The target is a DUF5615 domain-containing protein from Aurantimonadaceae, and the sequence shown may be just one domain of it. The site lies near its C-terminus, where a helix and neighbouring strands present a hydrophobic patch bordered by charged residues.

Target sequence: MVPLNALLDENLAARLATALRHHGCDVLPFPKAWKGTKNGRLLARMSEDGTGCLITTDKNLTYQQTVNGEDVCVIVLPSPRFGDLEPIIANITDALRVIEAGTVISIDADGRFGVHMPKKK

Starting design, an 86-residue minibinder: QKSKYEIFQEYQEKYPPTKSTKEEEEAAKKSYNDARDKIKNNPDLSEEEKRKEILKAMLAAEIRHRLRHDPAGPAAFAAFQAELNQ

Backbone model:
């Protein structure tokens, strides 16, 4: 599996990006041209650009993931606040290591995983 | 042939999450972390093999946790693991 680059949703703390990079994750800066883009459209832009994984707090993506971003991975976090995420950084990096195209992994406050797949057409 | 994610999704639907104590969550977290670290530190595994084994450990940890109080849990978990290892 090709190493994944990750994009943090705009509402996530900059400290999260720093922590993930410290753990060896390839976290990209958010493109200014994409600012304000809704998640469905954002996934499509990431797919076109070859950006591998969106890290977000939008829980709707656990139940509404569509084929428009089918080669993009999504990780859904329990909170946007770094203080809540600091204890589970290792779980986030584990998810980035194993996630496969089109898959959504949710992570709760205790670091436990849920896996969500879009249904195949 | 079902993928590991498809197998997990079926079990995830059949065995919903249950309430757990803080002690149960801490034990589950430690158990997974120990399994993950053994895989990461195993010199006999390629990076791709490590990725696949870590995925199996992650999925197994969640299903084991959901089954922790189910009287049929050991049998259901053994069936789950057998499917993952095909």
């Amino acid at each position: 599996m090709v190493p994944l680059n990750a994009l943090l949703d705009e509402n996530l703390a900059a400290r999260l990006a720093t922590a993930l990079r410290h753990h060896g994750c390839d976290v990209l800066p958010f493109p200014k041209a994409w600012k304000g883009t809704k998640n469905g459209r954002l996934l499509a832009r990431m797919s076109e650009d070859g950006t591998g994984c969106l890290i977000t707090t939008d829980k709707n993506l656990t139940y509404q993931q569509t084929v428009n971003g089918e080669d993009v991975c999504v990780i859904v976090l329990p909170s946007p606040r770094f203080g809540d995420l600091e204890p589970i950084i290792a779980n986030i990096t584990d998810a980035l290591r194993v996630i496969e195209a089109g898959t959504v992994i949710s992570i709760d406050a205790d670091g436990r995983f849920g896996v969500h797949m879009p249904k195949k057409k | 042939q079902k993928s590991k994610y498809e197998i997990f999704q079926e079990y995830q639907e059949k065995y919903p999450p249950t309430k757990s104590t803080k002690e149960e969550e801490e034990a589950a977290k430690k158990s997974y972390n120990d399994a993950r670290d053994k895989i990461k530190n195993n010199p006999d595994l390629s990076e791709e093999e490590k990725r696949k084994e870590i995925l199996k450990a992650m999925l197994a940890a969640e299903i084991r946790h959901r089954l922790r109080h189910d009287p049929a849990g050991p049998a259901a978990f053994a069936a789950f693991q057998a499917e993952l290892n095909q």

All structures and effects described here are computed predictions, not measurements. Each variant is compared with the reference, the best design so far, and every mutation is in the binder.

## Variant 1: M58H

Met58, in the binder's third helix, packs against the target's Asp94, Val98 and Phe113. The mutant M58H is classified as affinity-reducing in the prediction. Histidine forms a hydrogen bond to Asp94 but loses Val98, suggesting that a polar contact is a poor exchange for a flexible, hydrophobic fit.

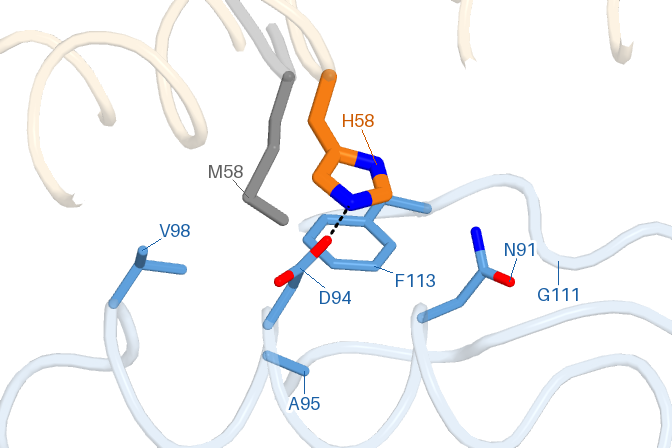
M58H near the target's Asp94, Val98 and Phe113, with the old side chain gray, the new one orange and target residues blue. In every panel, a dashed line is a polar contact in that particular model; a bond that most other predictions lack is treated as absent in the text.

## Variant 2: E25L

Glu25, in the second helix, forms a salt bridge with the target's Arg112 while lying against the like-charged Asp110. For this binder, E25L is predicted to be binding-neutral. Leucine only grazes those residues, so the lost attraction and the relieved repulsion may cancel.

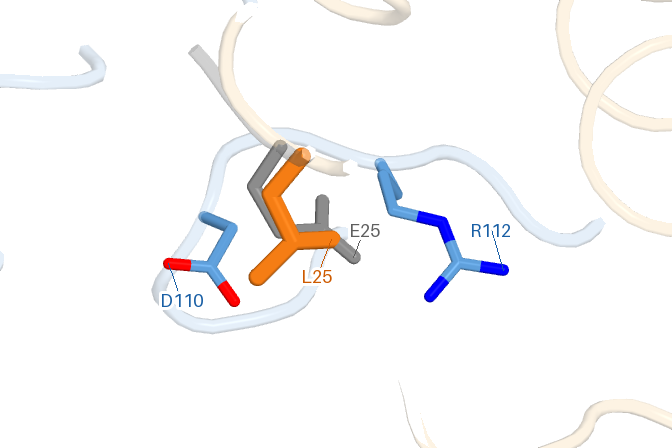
E25L beside the target's Asp110 and Arg112.

## Variant 3: R66D

Arg66, in the third helix, sits near another positive charge, the target's Arg112. R66D is likely a large setback for predicted binding. Aspartate makes no lasting target contact, and the binder's Glu62 loses its salt bridge to Arg112. Binder residues Tyr5 and Gln12 also lose hydrogen bonds to the target backbone, so the charge reversal may unsettle the wider interface.

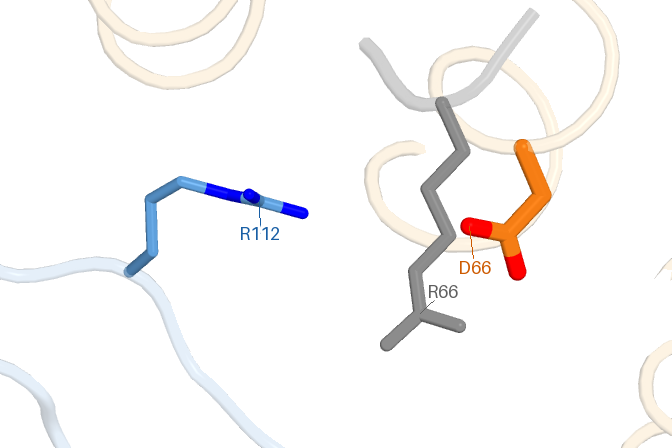
R66D with the target's Arg112.

## Variant 4: L55V

Leu55, in the third helix, rests on the target's Val98. The L55V mutant falls in the strongly affinity-reducing class, as modelled. Valine still touches Val98, but the binder's Arg51 no longer does. A shorter, β-branched side chain probably fills this space less well and is less suited to a helix.

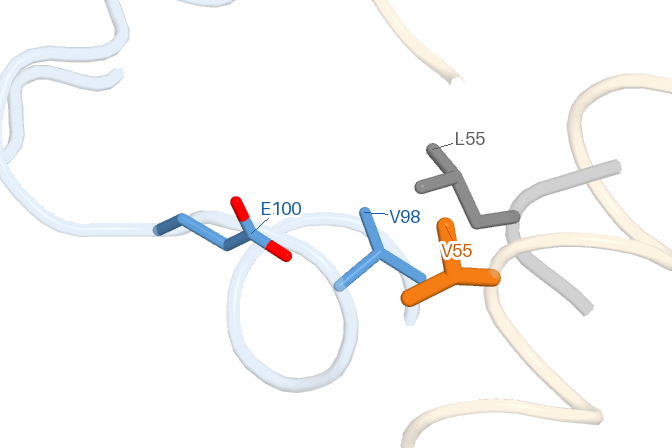
L55V near the target's Val98 and Glu100.

## Variant 5: S20P

Ser20 lies in a binder loop and has no consistent contact with the target. In this binder, S20P is expected to hinder binding greatly. Proline just brushes the target's Arg112, while the binder loses its Glu25 salt bridge to Arg112 and its Gln12 hydrogen bond to Val115. The rigid ring may reshape the loop and shift the helices on either side.

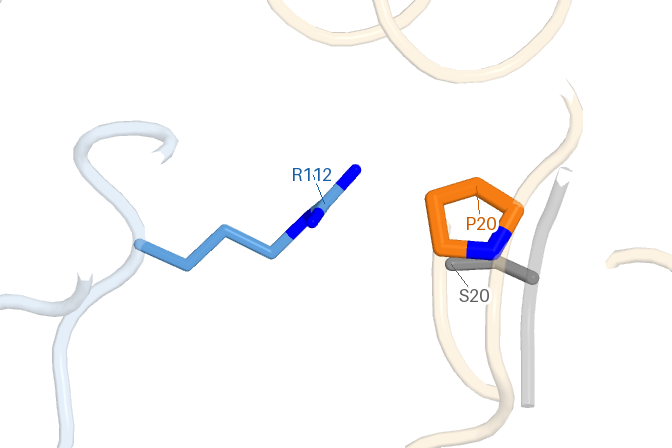
S20P with the target's Arg112.

## Variant 6: I54V

Ile54, in the third helix, also packs on the target's Val98. By prediction, I54V is likely a wash. Valine keeps the contact, and since both residues are β-branched and hydrophobic, the missing methyl group appears dispensable.

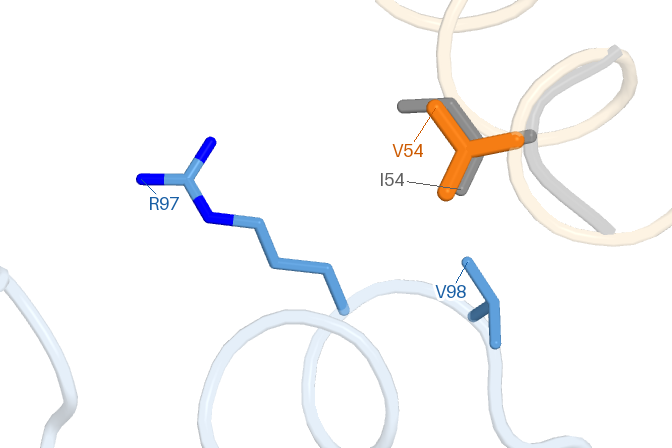
I54V beside the target's Arg97 and Val98.

## Variant 7: R36K

Arg36, in the second helix, makes a salt bridge with the target's Asp94. The computed classification for R36K is affinity-reducing. Lysine preserves the bridge, so charge alone does not explain the result. Arginine's broad guanidinium group may hold the carboxylate in a better geometry.

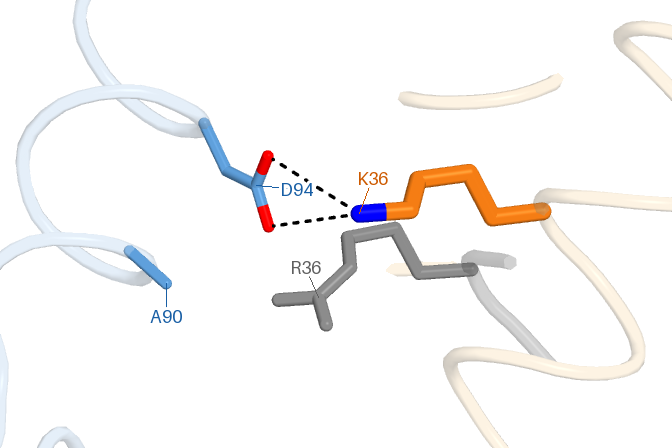
R36K near the target's Ala90 and Asp94.

## Variant 8: E47R

Glu47, early in the third helix, pairs with the target's Arg97 in a salt bridge. Here E47R is predicted to hinder binding. The new arginine finds no stable partner on the target, and the likely cost is replacing an attraction with a charge that Arg97 repels.

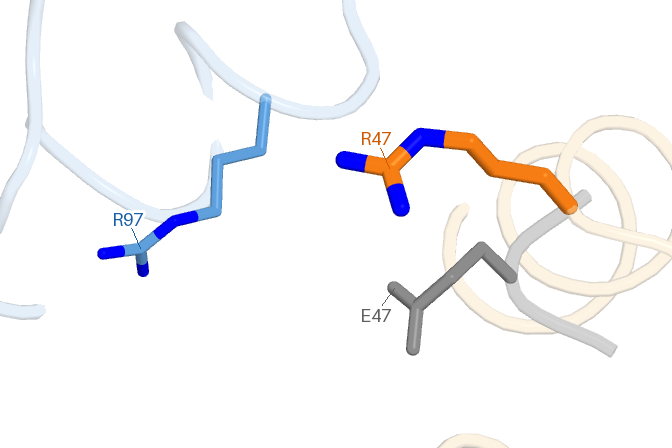
E47R with the target's Arg97.

## Variant 9: M58Y

The reference still has Met58 against the target's Asp94, Val98 and Phe113. M58Y is likely a setback, according to the prediction. Tyrosine hydrogen-bonds to the target's Asn91 and Asp94 but, like histidine, gives up Val98. Both results suggest that hydrophobic packing is worth more here than added hydrogen bonds.

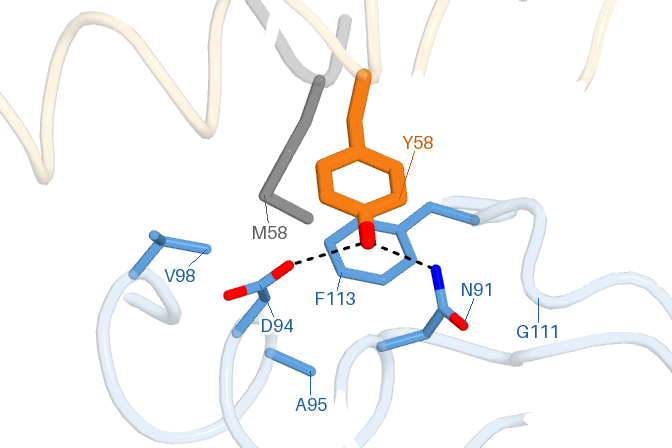
M58Y among the target's Asn91, Asp94, Val98 and Phe113.

## Variant 10: R51F

Arg51, in the third helix, lies against the target's Met1, Arg97 and Val98. The mutant R51F is classed as sharply reducing predicted affinity. Phenylalanine retains Arg97 and Val98 but loses Met1, a modest change for so large an effect. A rigid, nonpolar ring may be a poor substitute for a long, charged side chain at this edge of the patch.

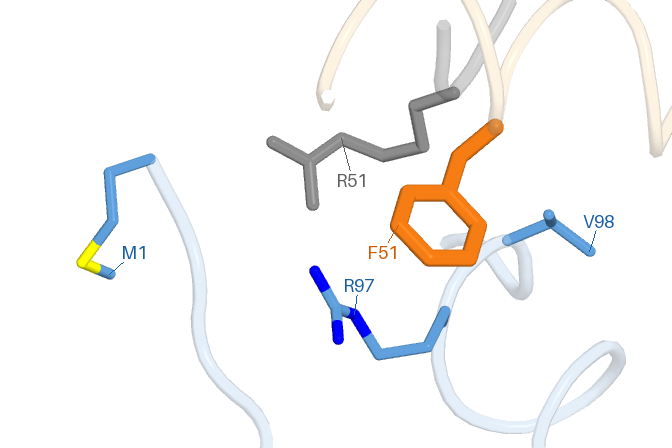
R51F near the target's Met1, Arg97 and Val98.

## Variant 11: I63M

Ile63, in the third helix, makes no sustained contact with the target. For this binder, I63M is predicted to help binding, and it becomes the reference. Methionine has no steady target contact either, but the binder's Phe8 and Glu62 now pack on the target's Phe113, and Arg51 trades packing on Arg97 for a hydrogen bond to its backbone. The benefit is probably indirect, with a flexible side chain letting the helices settle differently.

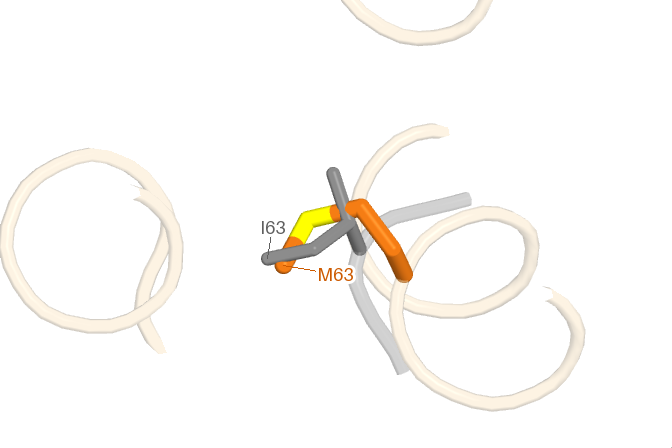
I63M, with no target residue close enough to be drawn.

## Variant 12: H65R

His65, in the third helix, packs against the target's Arg112. Added to I63M, H65R is likely a wash for computed binding. Arginine keeps the packing but brings like charges together, and the binder's Glu25 loses its bridge to Arg112. This peripheral region seems able to absorb such changes.

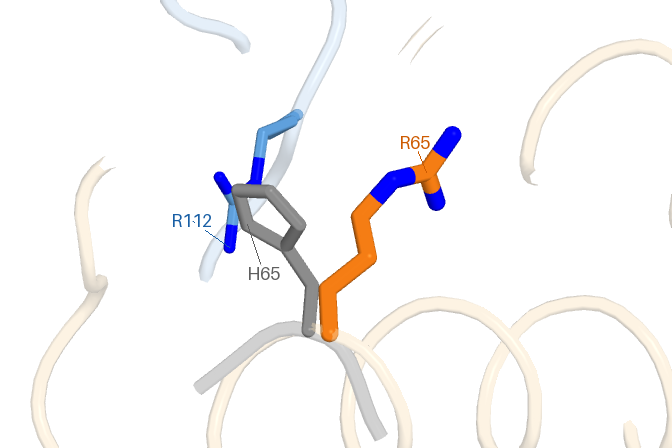
H65R beside the target's Arg112.

## Variant 13: R51W

In the current reference, Arg51 packs on the target's Met1 and Val98, hydrogen-bonds to the backbone of Arg97, Val98 and Ile99, and forms a salt bridge with Glu100. The predicted classification for R51W is strongly affinity-reducing. Tryptophan packs on Asp94, Arg97 and Val98 but makes none of those polar contacts. As with phenylalanine, an aromatic ring apparently cannot replace arginine's reach, charge and hydrogen-bond donors.

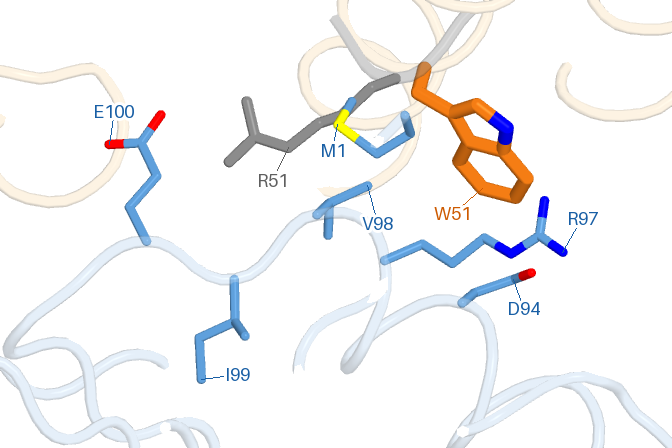
R51W near the target's Asp94, Arg97, Val98, Ile99 and Glu100.

## Variant 14: Y5W

Tyr5, in the first helix, hydrogen-bonds to the backbone of the target's Val98 and packs on Glu100, Thr103, Val115 and Met117. In this binder, Y5W is expected to hinder binding. Tryptophan gains packing on Val98, Ile99, Ile105 and Phe113, while losing Met117 and the hydrogen bond. Its larger ring may fit awkwardly despite touching more of the target.

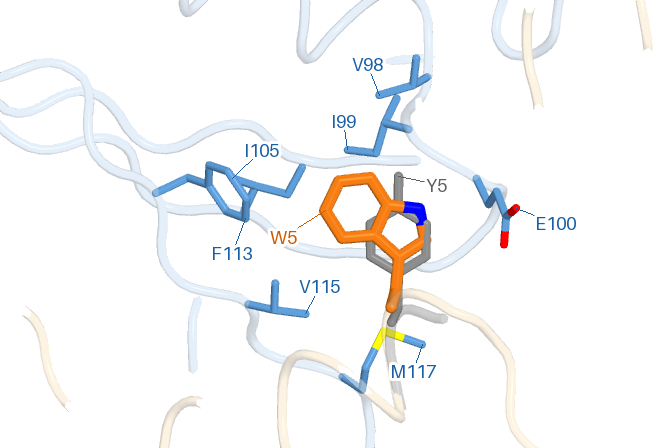
Y5W among the target's Val98, Ile99, Ile105, Phe113, Val115 and Met117.

## Variant 15: Q9S

Gln9, in the first helix, leans on the target's Met117. Q9S is likely a wash in the model. Serine hardly reaches Val115 or Met117, which suggests that the original packing contributes little.

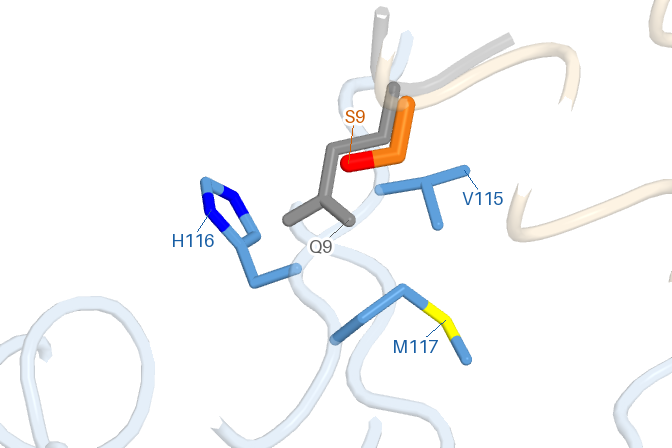
Q9S near the target's Val115, His116 and Met117.

## Variant 16: Y5F

Tyr5 remains in the reference, bonded to the backbone of the target's Val98 and packed on Glu100, Thr103, Val115 and Met117. The mutant Y5F is classified as enhancing predicted affinity and becomes the reference. Phenylalanine gives up the hydrogen bond, keeps all four packing partners and adds Val98 and Ile99. Removing the hydroxyl probably lets the ring sit snugly in this largely hydrophobic pocket, without tryptophan's bulk.

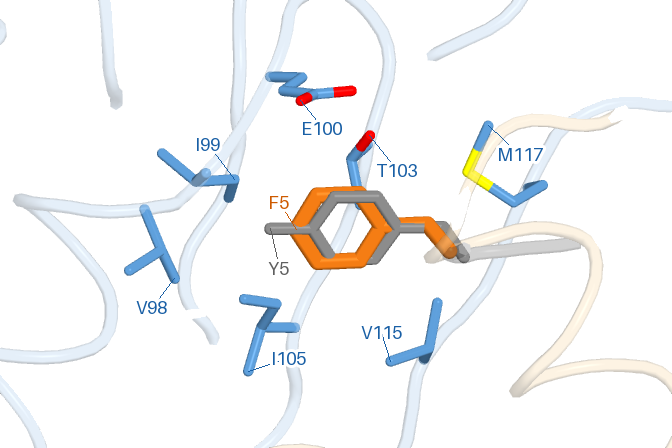
Y5F among the target's Val98, Ile99, Glu100, Thr103, Val115 and Met117.

## What the target favors

The best design carries Y5F/I63M. It is predicted to bind far better than the starting design, and its interface is modelled with confidence.

Final sequence: QKSKFEIFQEYQEKYPPTKSTKEEEEAAKKSYNDARDKIKNNPDLSEEEKRKEILKAMLAAEMRHRLRHDPAGPAAFAAFQAELNQ

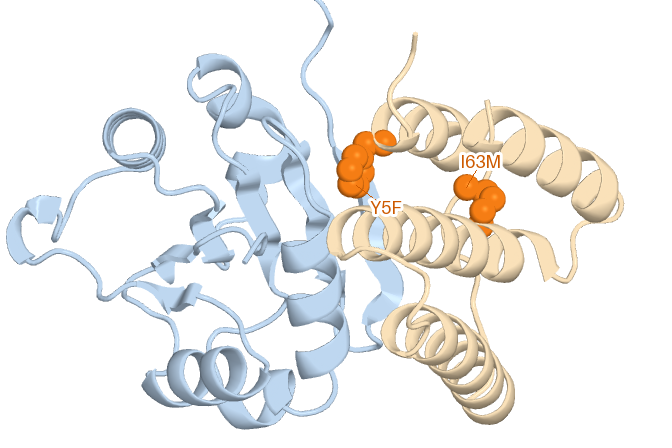
The final complex, with the target pale blue, the binder pale orange and the side chains that differ from the start as orange spheres.

The predictions favor well-fitted hydrophobic side chains over the target's Val98, Phe113 and Val115. On the binder, that means phenylalanine at position 5, leucine at 55 and methionine at 58, with Phe8 adding to the packing. Methionine at 63 seems to support this arrangement from outside the interface.

Around the patch, they favor keeping the binder's Arg36 against the target's Asp94, and Arg51 against the Val98 backbone and Glu100. Glu47 and Arg66 are also preferable to their charge reversals, although Glu47's salt bridge is absent from the final model. Binder positions 9, 25, 54 and 65 each tolerate the one substitution tried.

The changes to avoid, on these predictions, are tryptophan at 5, proline at 20, lysine at 36, aromatic rings at 51, valine at 55 and polar rings at 58. An extra hydrogen bond or a wider contact is not enough by itself, since this site appears to reward side chains whose shape and chemistry both fit.